Mutations of a minibinder against the chaperone NapD

The binder covers a surface of NapD, a chaperone from Colwelliaceae, that is made almost entirely of β-strands. Aliphatic and aromatic side chains lie there among serines, a glutamine, a histidine and several charged residues. Nothing here was measured experimentally: all structures and binding effects are computational predictions.

Target sequence: MTSETTKQAEFHVASFVAQITPTCEDEFKDLITAIPGAEVHAISETGKIVFTIEATQQYIIGNYIDTIKSNTGLLTLAPVYHQYITEE

Starting binder, 89 residues: SRKRMMILFIERNLKILERPEPITYEEFLGILDIIIYARSQVGPDPKVGITPEILFLDEEEKKKYAKDPEFKKKMKEYLEWALKKVKAQ

Modelled complex:
Amino acid sequence: MTSETTKQAEFHVASFVAQITPTCEDEFKDLITAIPGAEVHAISETGKIVFTIEATQQYIIGNYIDTIKSNTGLLTLAPVYHQYITEE
Amino acid sequence: SRKRMMILFIERNLKILERPEPITYEEFLGILDIIIYARSQVGPDPKVGITPEILFLDEEEKKKYAKDPEFKKKMKEYLEWALKKVKAQ
């Protein structure tokens, strides 16, 4: 069997809520801002952050989440929703 | 293109909001995801007060919004406005 299957263009958007150690909020915000396709949308007074990651493949988001999870200031990370669409 | 994909995202979620039956909680979260994303791309609608901070609410509070027909109307109004903004680019 040949491997000539053409990849469909995909576009993924995933949203997350993180709880951050209060002294690490600026460092965490900088971490997210440095990720291509990621954006911080809100920060609470209690150290919660809403952010999204957009990417052309699911595994790209997964790799960034693995990096984010290694941050020592991160207390919890909750995915909110992940959806994608394909171009036909 | 990003513009085309964004139009498709918005249109898919508008179809969900236009159905006569109530939306599920999963559908609600998906619509919020696209609203927040669209808001970062084309801006807030000054007439509709949906902000990303809604995701800080606990599950019981978010479920109340998911069942609220006035909030469903606000979500639909925002996505209709955002769709026009994206198409005008």

In the starting design, helix 1 lies over target F11 and I85, helix 2 crosses target V13, S15, Y81 and Q83, and helix 3 meets the region around target A42 and V50. Each mutant is made from the running best, initially this design, and is compared with it. Target residues are always identified as such; all others belong to the binder.

L29F+D45S ranks higher than the starting design and becomes the running best. L29 in helix 2 rests against target Y81, whereas the larger phenylalanine also reaches target V80, and D33 gains a hydrogen bond to the backbone of target S15. Loop position 45 has no lasting contact with the target as either residue. Wider nonpolar coverage by F29 is a plausible cause, but the two mutations are not tested apart, and both are carried forward.

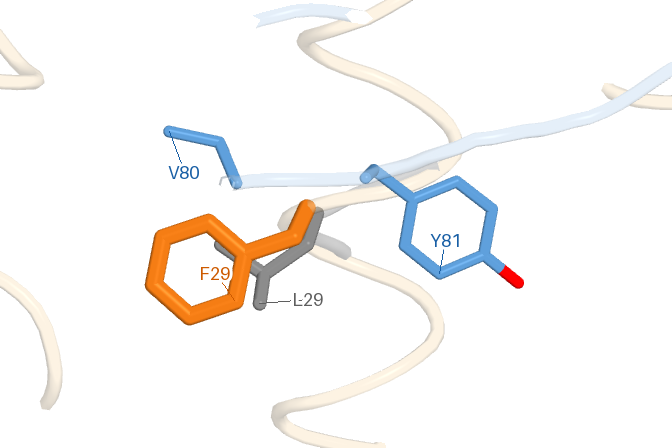
L29F beside target V80 and Y81, with the old side chain in gray, the new one in orange and target residues in blue. Here and below, any dashes link polar atoms that lie close in one sampled model; the text counts only contacts that most of the models share.

I36V ranks lower and is set aside. Both side chains lie against target H41 from helix 2, while elsewhere R4 loses its contact and salt bridge with target E87. Valine is one carbon smaller and may fill the space less well, although the local contacts show no clear cause.

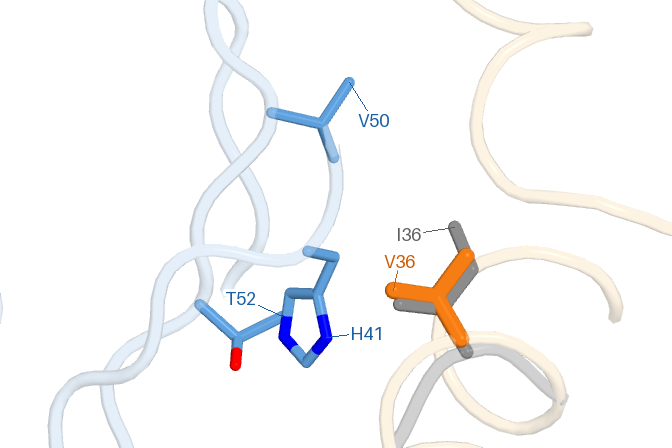
I36V with target H41, V50 and T52.

With L55P, the design ranks far lower. L55 in helix 3 sits against target V50 and V80, and the mutant cannot be placed reliably on the target. Proline lacks the amide hydrogen that a helix uses for backbone bonding, so it may distort helix 3 as well as remove the leucine's hydrophobic contacts.

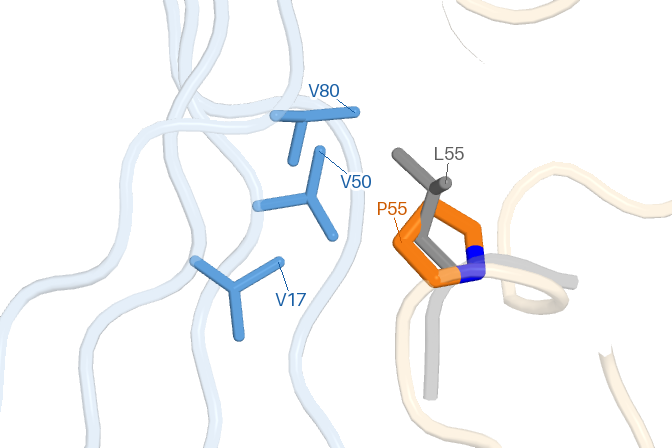
L55P with target V17, V50 and V80.

I36V+Y37E ranks far lower than the running best. V36 still meets target H41. Y37 in helix 2 lies against target F11, V13 and E54 and hydrogen-bonds to that glutamate, whereas E37 leaves the nonpolar residues and puts a negative charge beside target E54. Among other shifts, D33 loses its bond to the backbone of target S15. Because I36V alone costs less, the further drop points to Y37E, probably through charge repulsion and loss of the ring.

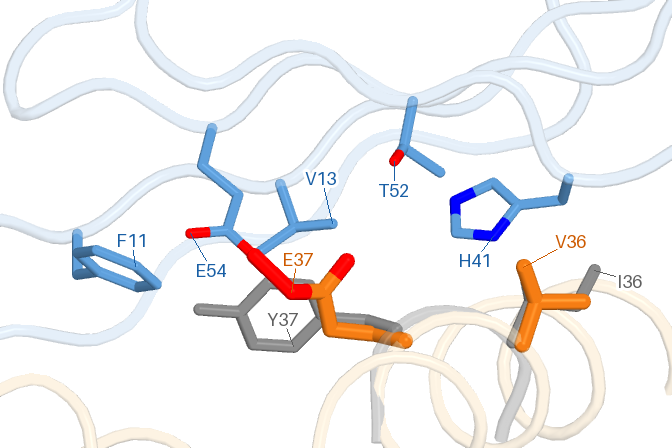
I36V+Y37E with target F11, V13, H41, T52 and E54.

A far lower rank follows from D33A+E53R. D33 in helix 2 hydrogen-bonds to target S15 and Q83 and leans on target Y81; alanine cannot form these side-chain bonds and only grazes the surface. In helix 3, R53 exchanges the glutamate's contact with target A42 for a hydrogen bond to the backbone of target I43. R12 also loses its bond to target Q83, and F29 its contact with target Y81. The broken polar network is the likelier cause, though E53R may contribute.

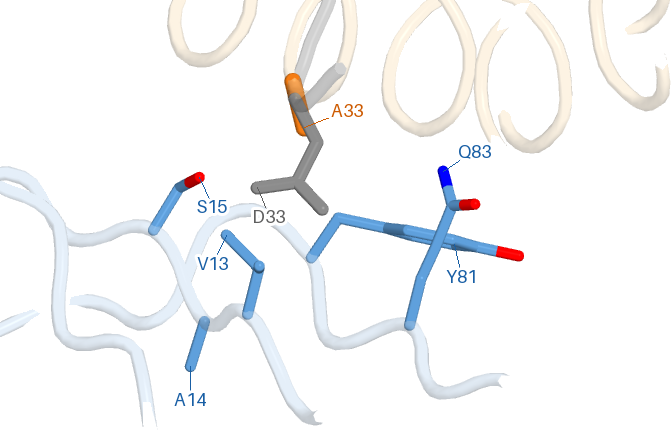
D33A with target V13, A14, S15, Y81 and Q83.

The mutant I36Y+Y37R ranks far lower. Y36 keeps the contact with target H41. R37 gives up target F11 but forms a salt bridge with target E54 and hydrogen bonds to target T52 and the backbone of target G37. Meanwhile, D33 loses its contact with target Y81 and its bonds to target Q83 and the backbone of target S15. The new side chains may shift helix 2 at a cost that their polar contacts cannot repay, but neither can be blamed alone.

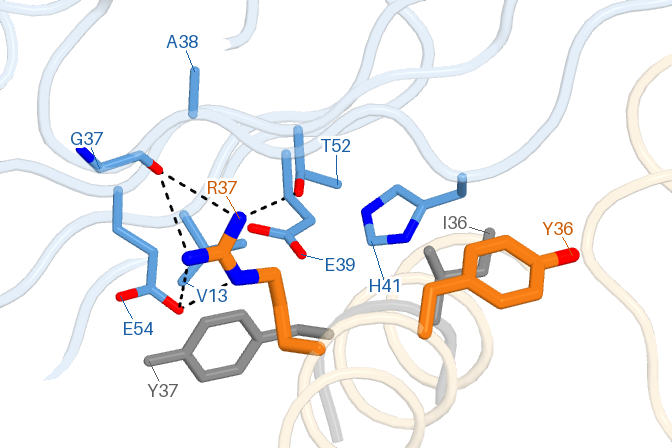
I36Y+Y37R with target V13, G37, H41, T52 and E54.

F9N places the design far lower. F9 in helix 1 covers a largely hydrophobic patch formed by target F11, V13, Q83, Y84 and I85. Asparagine makes only glancing contact with target Q83 and I85. A short polar amide probably leaves this patch poorly covered and is itself costly to remove from water.

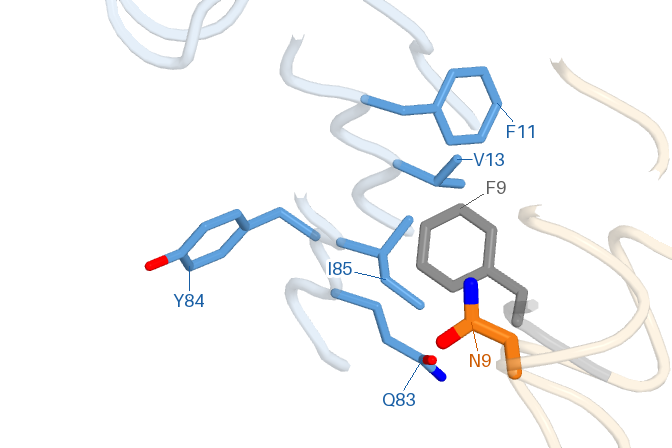
F9N with target F11, V13, Q83, Y84 and I85.

For F29W+G30T, the rank is far lower. In the running best, F29 covers target V80 and Y81, and the backbone of G30 hydrogen-bonds to target Q83. The mutant has no dependable modelled arrangement on the target, so its contacts are unknown. Tryptophan may be too large, or threonine may obstruct the close approach that glycine allows; the pair does not distinguish these possibilities.

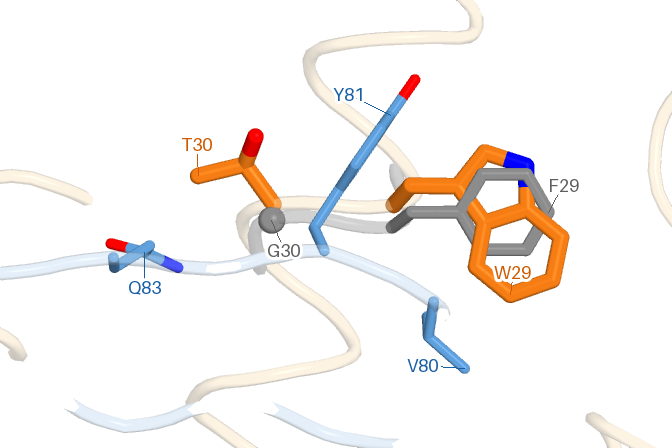
F29W+G30T with target V80, Y81 and Q83.

F9L ranks higher and joins L29F+D45S in the running best. Leucine retains target F11, Q83 and I85 while giving up target V13 and Y84. Other helix 1 residues gain contacts: R2 with target F11, M5 with target E10, and N13 through a hydrogen bond to target Q83. Taken with F9N, this suggests that the position needs a hydrophobic side chain, and that a more compact one lets the whole helix settle better.

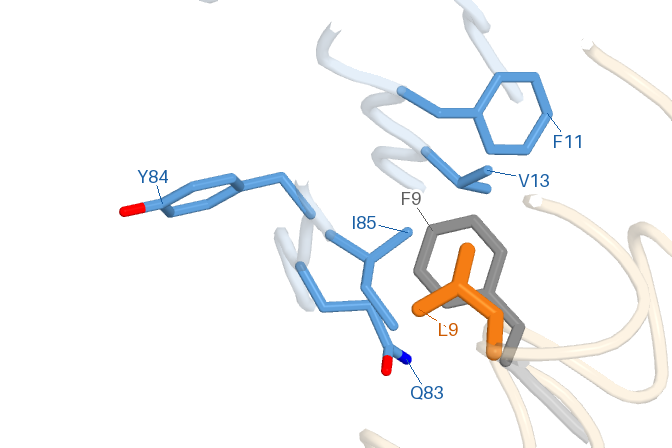
F9L with target F11, V13, Q83, Y84 and I85.

F56I leaves the rank essentially unchanged, and F56 is retained. The phenylalanine in helix 3 occupies a site lined by target V17, A42, I43, S44, K48, I49 and V50. Isoleucine reaches only target S44, K48 and V50, and L55 loses touch with target V17. Partial hydrophobic coverage of this site appears to be enough.

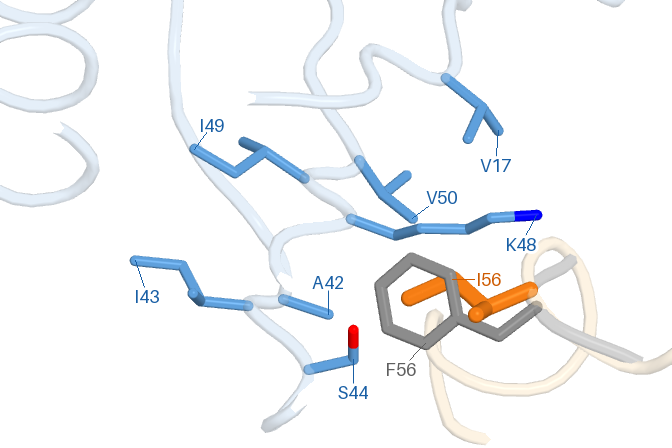
F56I with target V17, A42, I43, S44, K48, I49 and V50.

F56D ranks far lower. Aspartate replaces the ring's packing with hydrogen bonds to target S44 and T46 and a salt bridge to target K48. Contacts also disappear farther away, including that of M5 with target A9. Given the tolerance for isoleucine, the site seems to need nonpolar bulk, for which these polar bonds are a poor substitute.

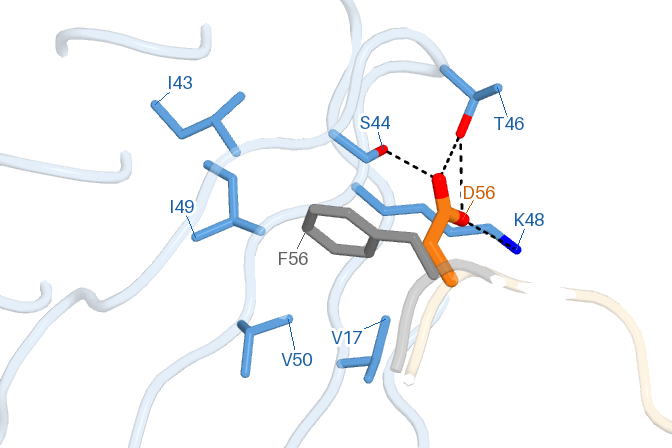
F56D with target V17, S44, T46, K48 and V50.

M5I lowers the rank. M5 in helix 1 stretches across target A9, E10, F11, I85 and E87, whereas isoleucine no longer reaches target A9 or E10. L9, R12 and D33 also lose interactions with target Q83. The shorter, β-branched side chain probably follows this surface less well than flexible methionine does.

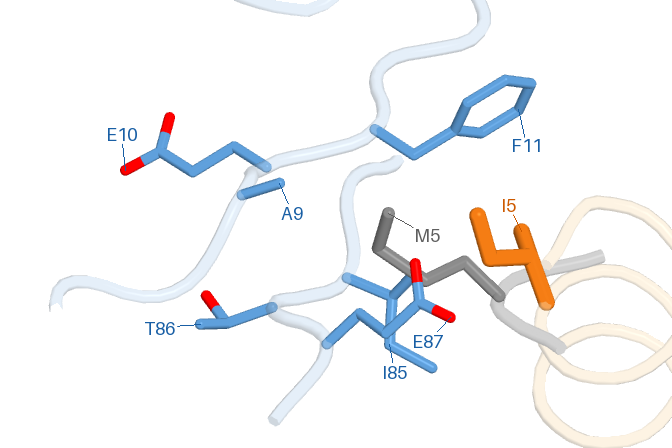
M5I with target A9, E10, F11, I85 and E87.

L55I comes out lower than the running best. Leucine now contacts target V17, V50 and V80, and isoleucine keeps only target V50 and V80. Since the two are alike in size and hydrophobicity, the position of the branch probably matters. The missing contact is not a full explanation, because L55 also loses it in F56I without a penalty.

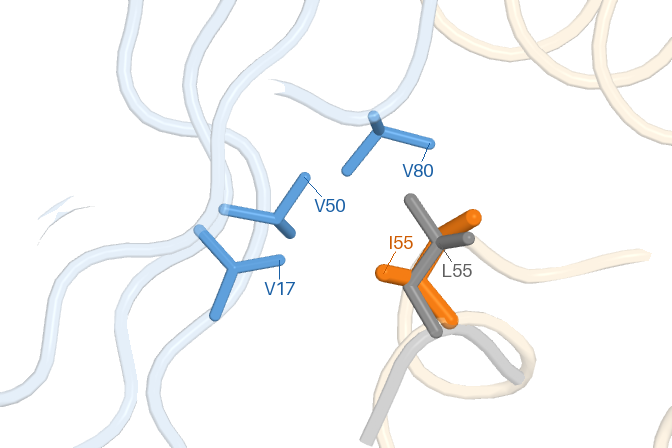
L55I with target V17, V50 and V80.

With S40G, the design ranks higher, and the mutation is carried into the running best. S40 in helix 2 hydrogen-bonds to target E39, whereas glycine only brushes target E39 and H41. Along the same helix, however, I34 gains contact with target V13 and I36 with target V50. Removing the side chain may let the helix sit closer to the strands, trading a hydrogen bond for better hydrophobic packing.

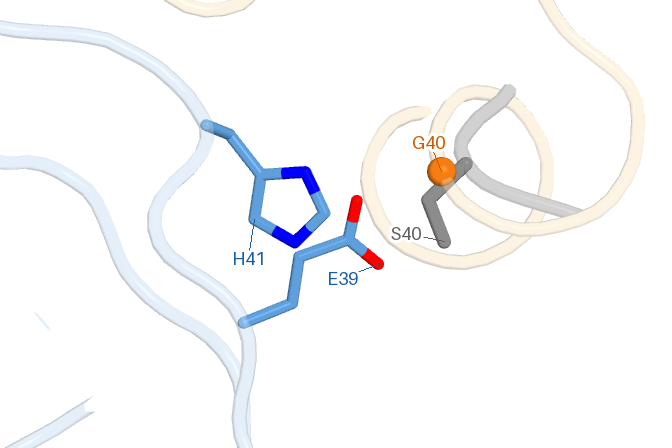
S40G with target E39 and H41.

M5Y ranks about level with the running best and is not adopted. Tyrosine keeps methionine's contacts with target A9, F11, I85 and E87, though not with target E10. R2 gains packing against target E54 and L8 against target I85, while R12 loses its bond to target Q83. Compared with M5I, this suggests that reach, perhaps as far as target A9, matters more than the exact side chain.

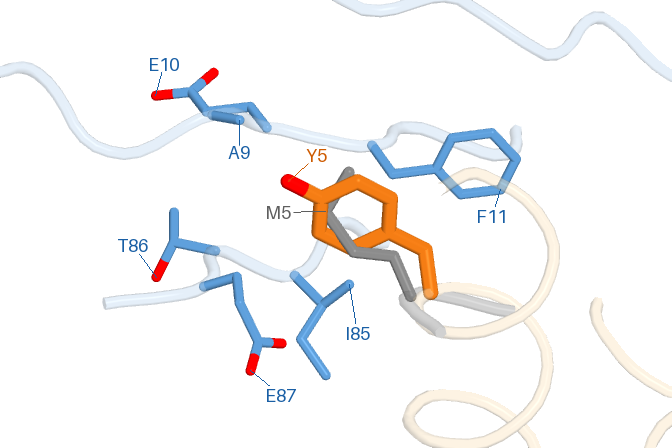
M5Y with target A9, E10, F11, I85 and E87.

E26I makes no appreciable difference to the rank, so E26 stays. Both glutamate and isoleucine merely skim target Y81 from helix 2. The position probably lies too near the rim of the interface for this exchange of a charged side chain for a nonpolar one to count.

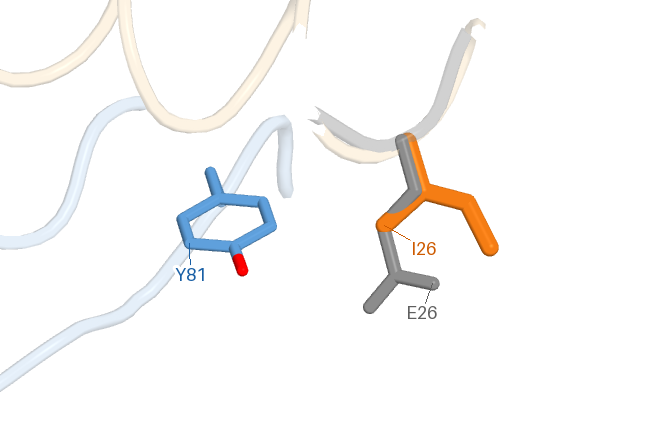
E26I with target Y81.

The rank is far lower with I34H. I34 in helix 2 fits against target V13 and Q83, while histidine keeps only a faint contact with target Q83. Contacts around helix 1 also rearrange: S1 loses its backbone bond to target E87, M5 exchanges target A9 for target T86, and M6 replaces R2 against target F11. A flat, polar ring seems ill suited to this space and may displace the neighboring helix.

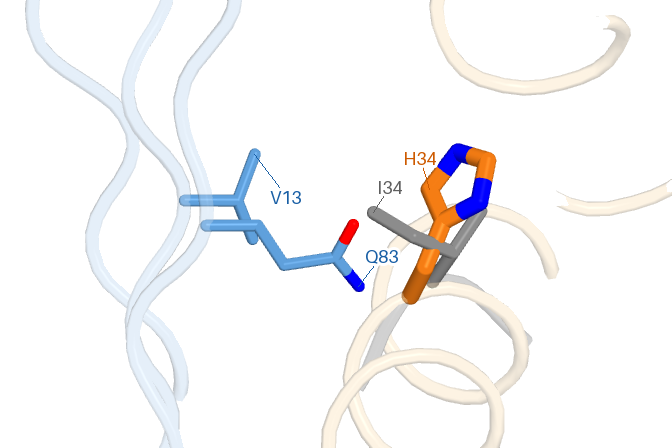
I34H with target V13 and Q83.

R12N ranks about the same, and the running best keeps R12. The arginine in helix 1 hydrogen-bonds to target Q83 and the backbone of target Y84. Asparagine loses these bonds and scarcely reaches target I85, with which L8 gains contact. Either the arginine's bonds add little to predicted binding, or the new packing offsets their loss.

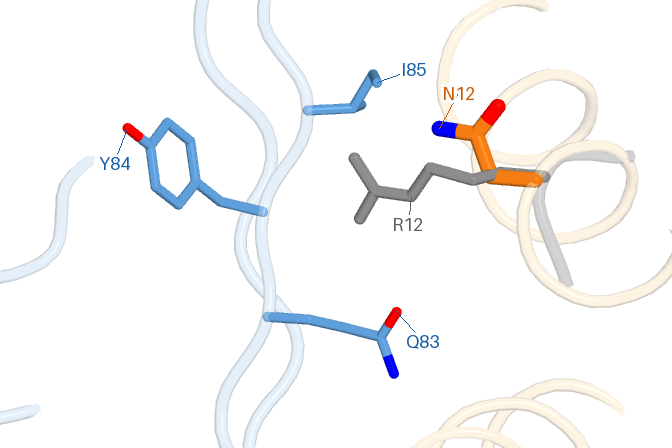
R12N with target Q83, Y84 and I85.

D33N is on a par with the running best and is not carried forward. Like aspartate, asparagine hydrogen-bonds to target S15 and rests on target Y81. It bonds to the backbone of target V13 in place of target Q83 and the backbone of target S15, while I34 loses contact with target V13. The negative charge thus appears dispensable when a similarly shaped side chain can still form hydrogen bonds.

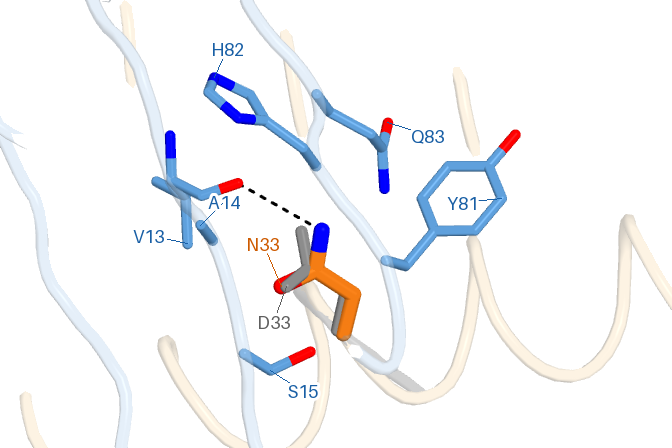
D33N with target V13, S15, Y81 and Q83.

The best design overall carries F9L+L29F+S40G+D45S. It ranks far higher than the starting design, and its interface is predicted with confidence.

Final binder sequence: SRKRMMILLIERNLKILERPEPITYEEFFGILDIIIYARGQVGPSPKVGITPEILFLDEEEKKKYAKDPEFKKKMKEYLEWALKKVKAQ

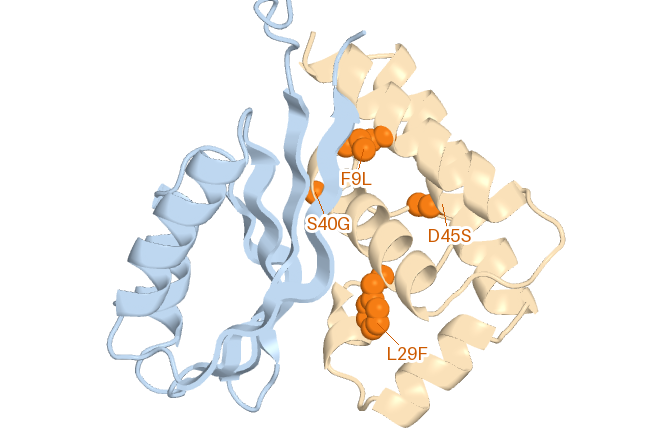
The whole final complex, with the target in pale blue, the binder in pale orange and the side chains changed by F9L+L29F+S40G+D45S as orange spheres.

Against this face of NapD, the predictions favor well-fitted hydrophobic side chains around a small polar center. On helix 1, they favor a long side chain at position 5, methionine or tyrosine, and leucine at position 9, both over target F11 and I85. On helix 2, they favor aspartate or asparagine at position 33 to hydrogen-bond with target S15, isoleucine at positions 34 and 36, tyrosine at position 37 against target F11, V13 and E54, and glycine at position 40. F29 and G30 belong to the favored arrangement, though the evidence for them comes only from paired mutations. On helix 3, the preference is for leucine at position 55 and phenylalanine or isoleucine at position 56, around target V50. Positions 12 and 26 tolerate the replacements tried.

The predictions disfavor the polar or charged replacements tried at positions 9, 34 and 56, a negative charge beside target E54, shorter side chains at positions 5 and 36, proline or isoleucine at position 55, and added bulk at positions 29 and 30 together. In these mutants, new hydrogen bonds and salt bridges do not make up for the loss of hydrophobic fit in predicted binding.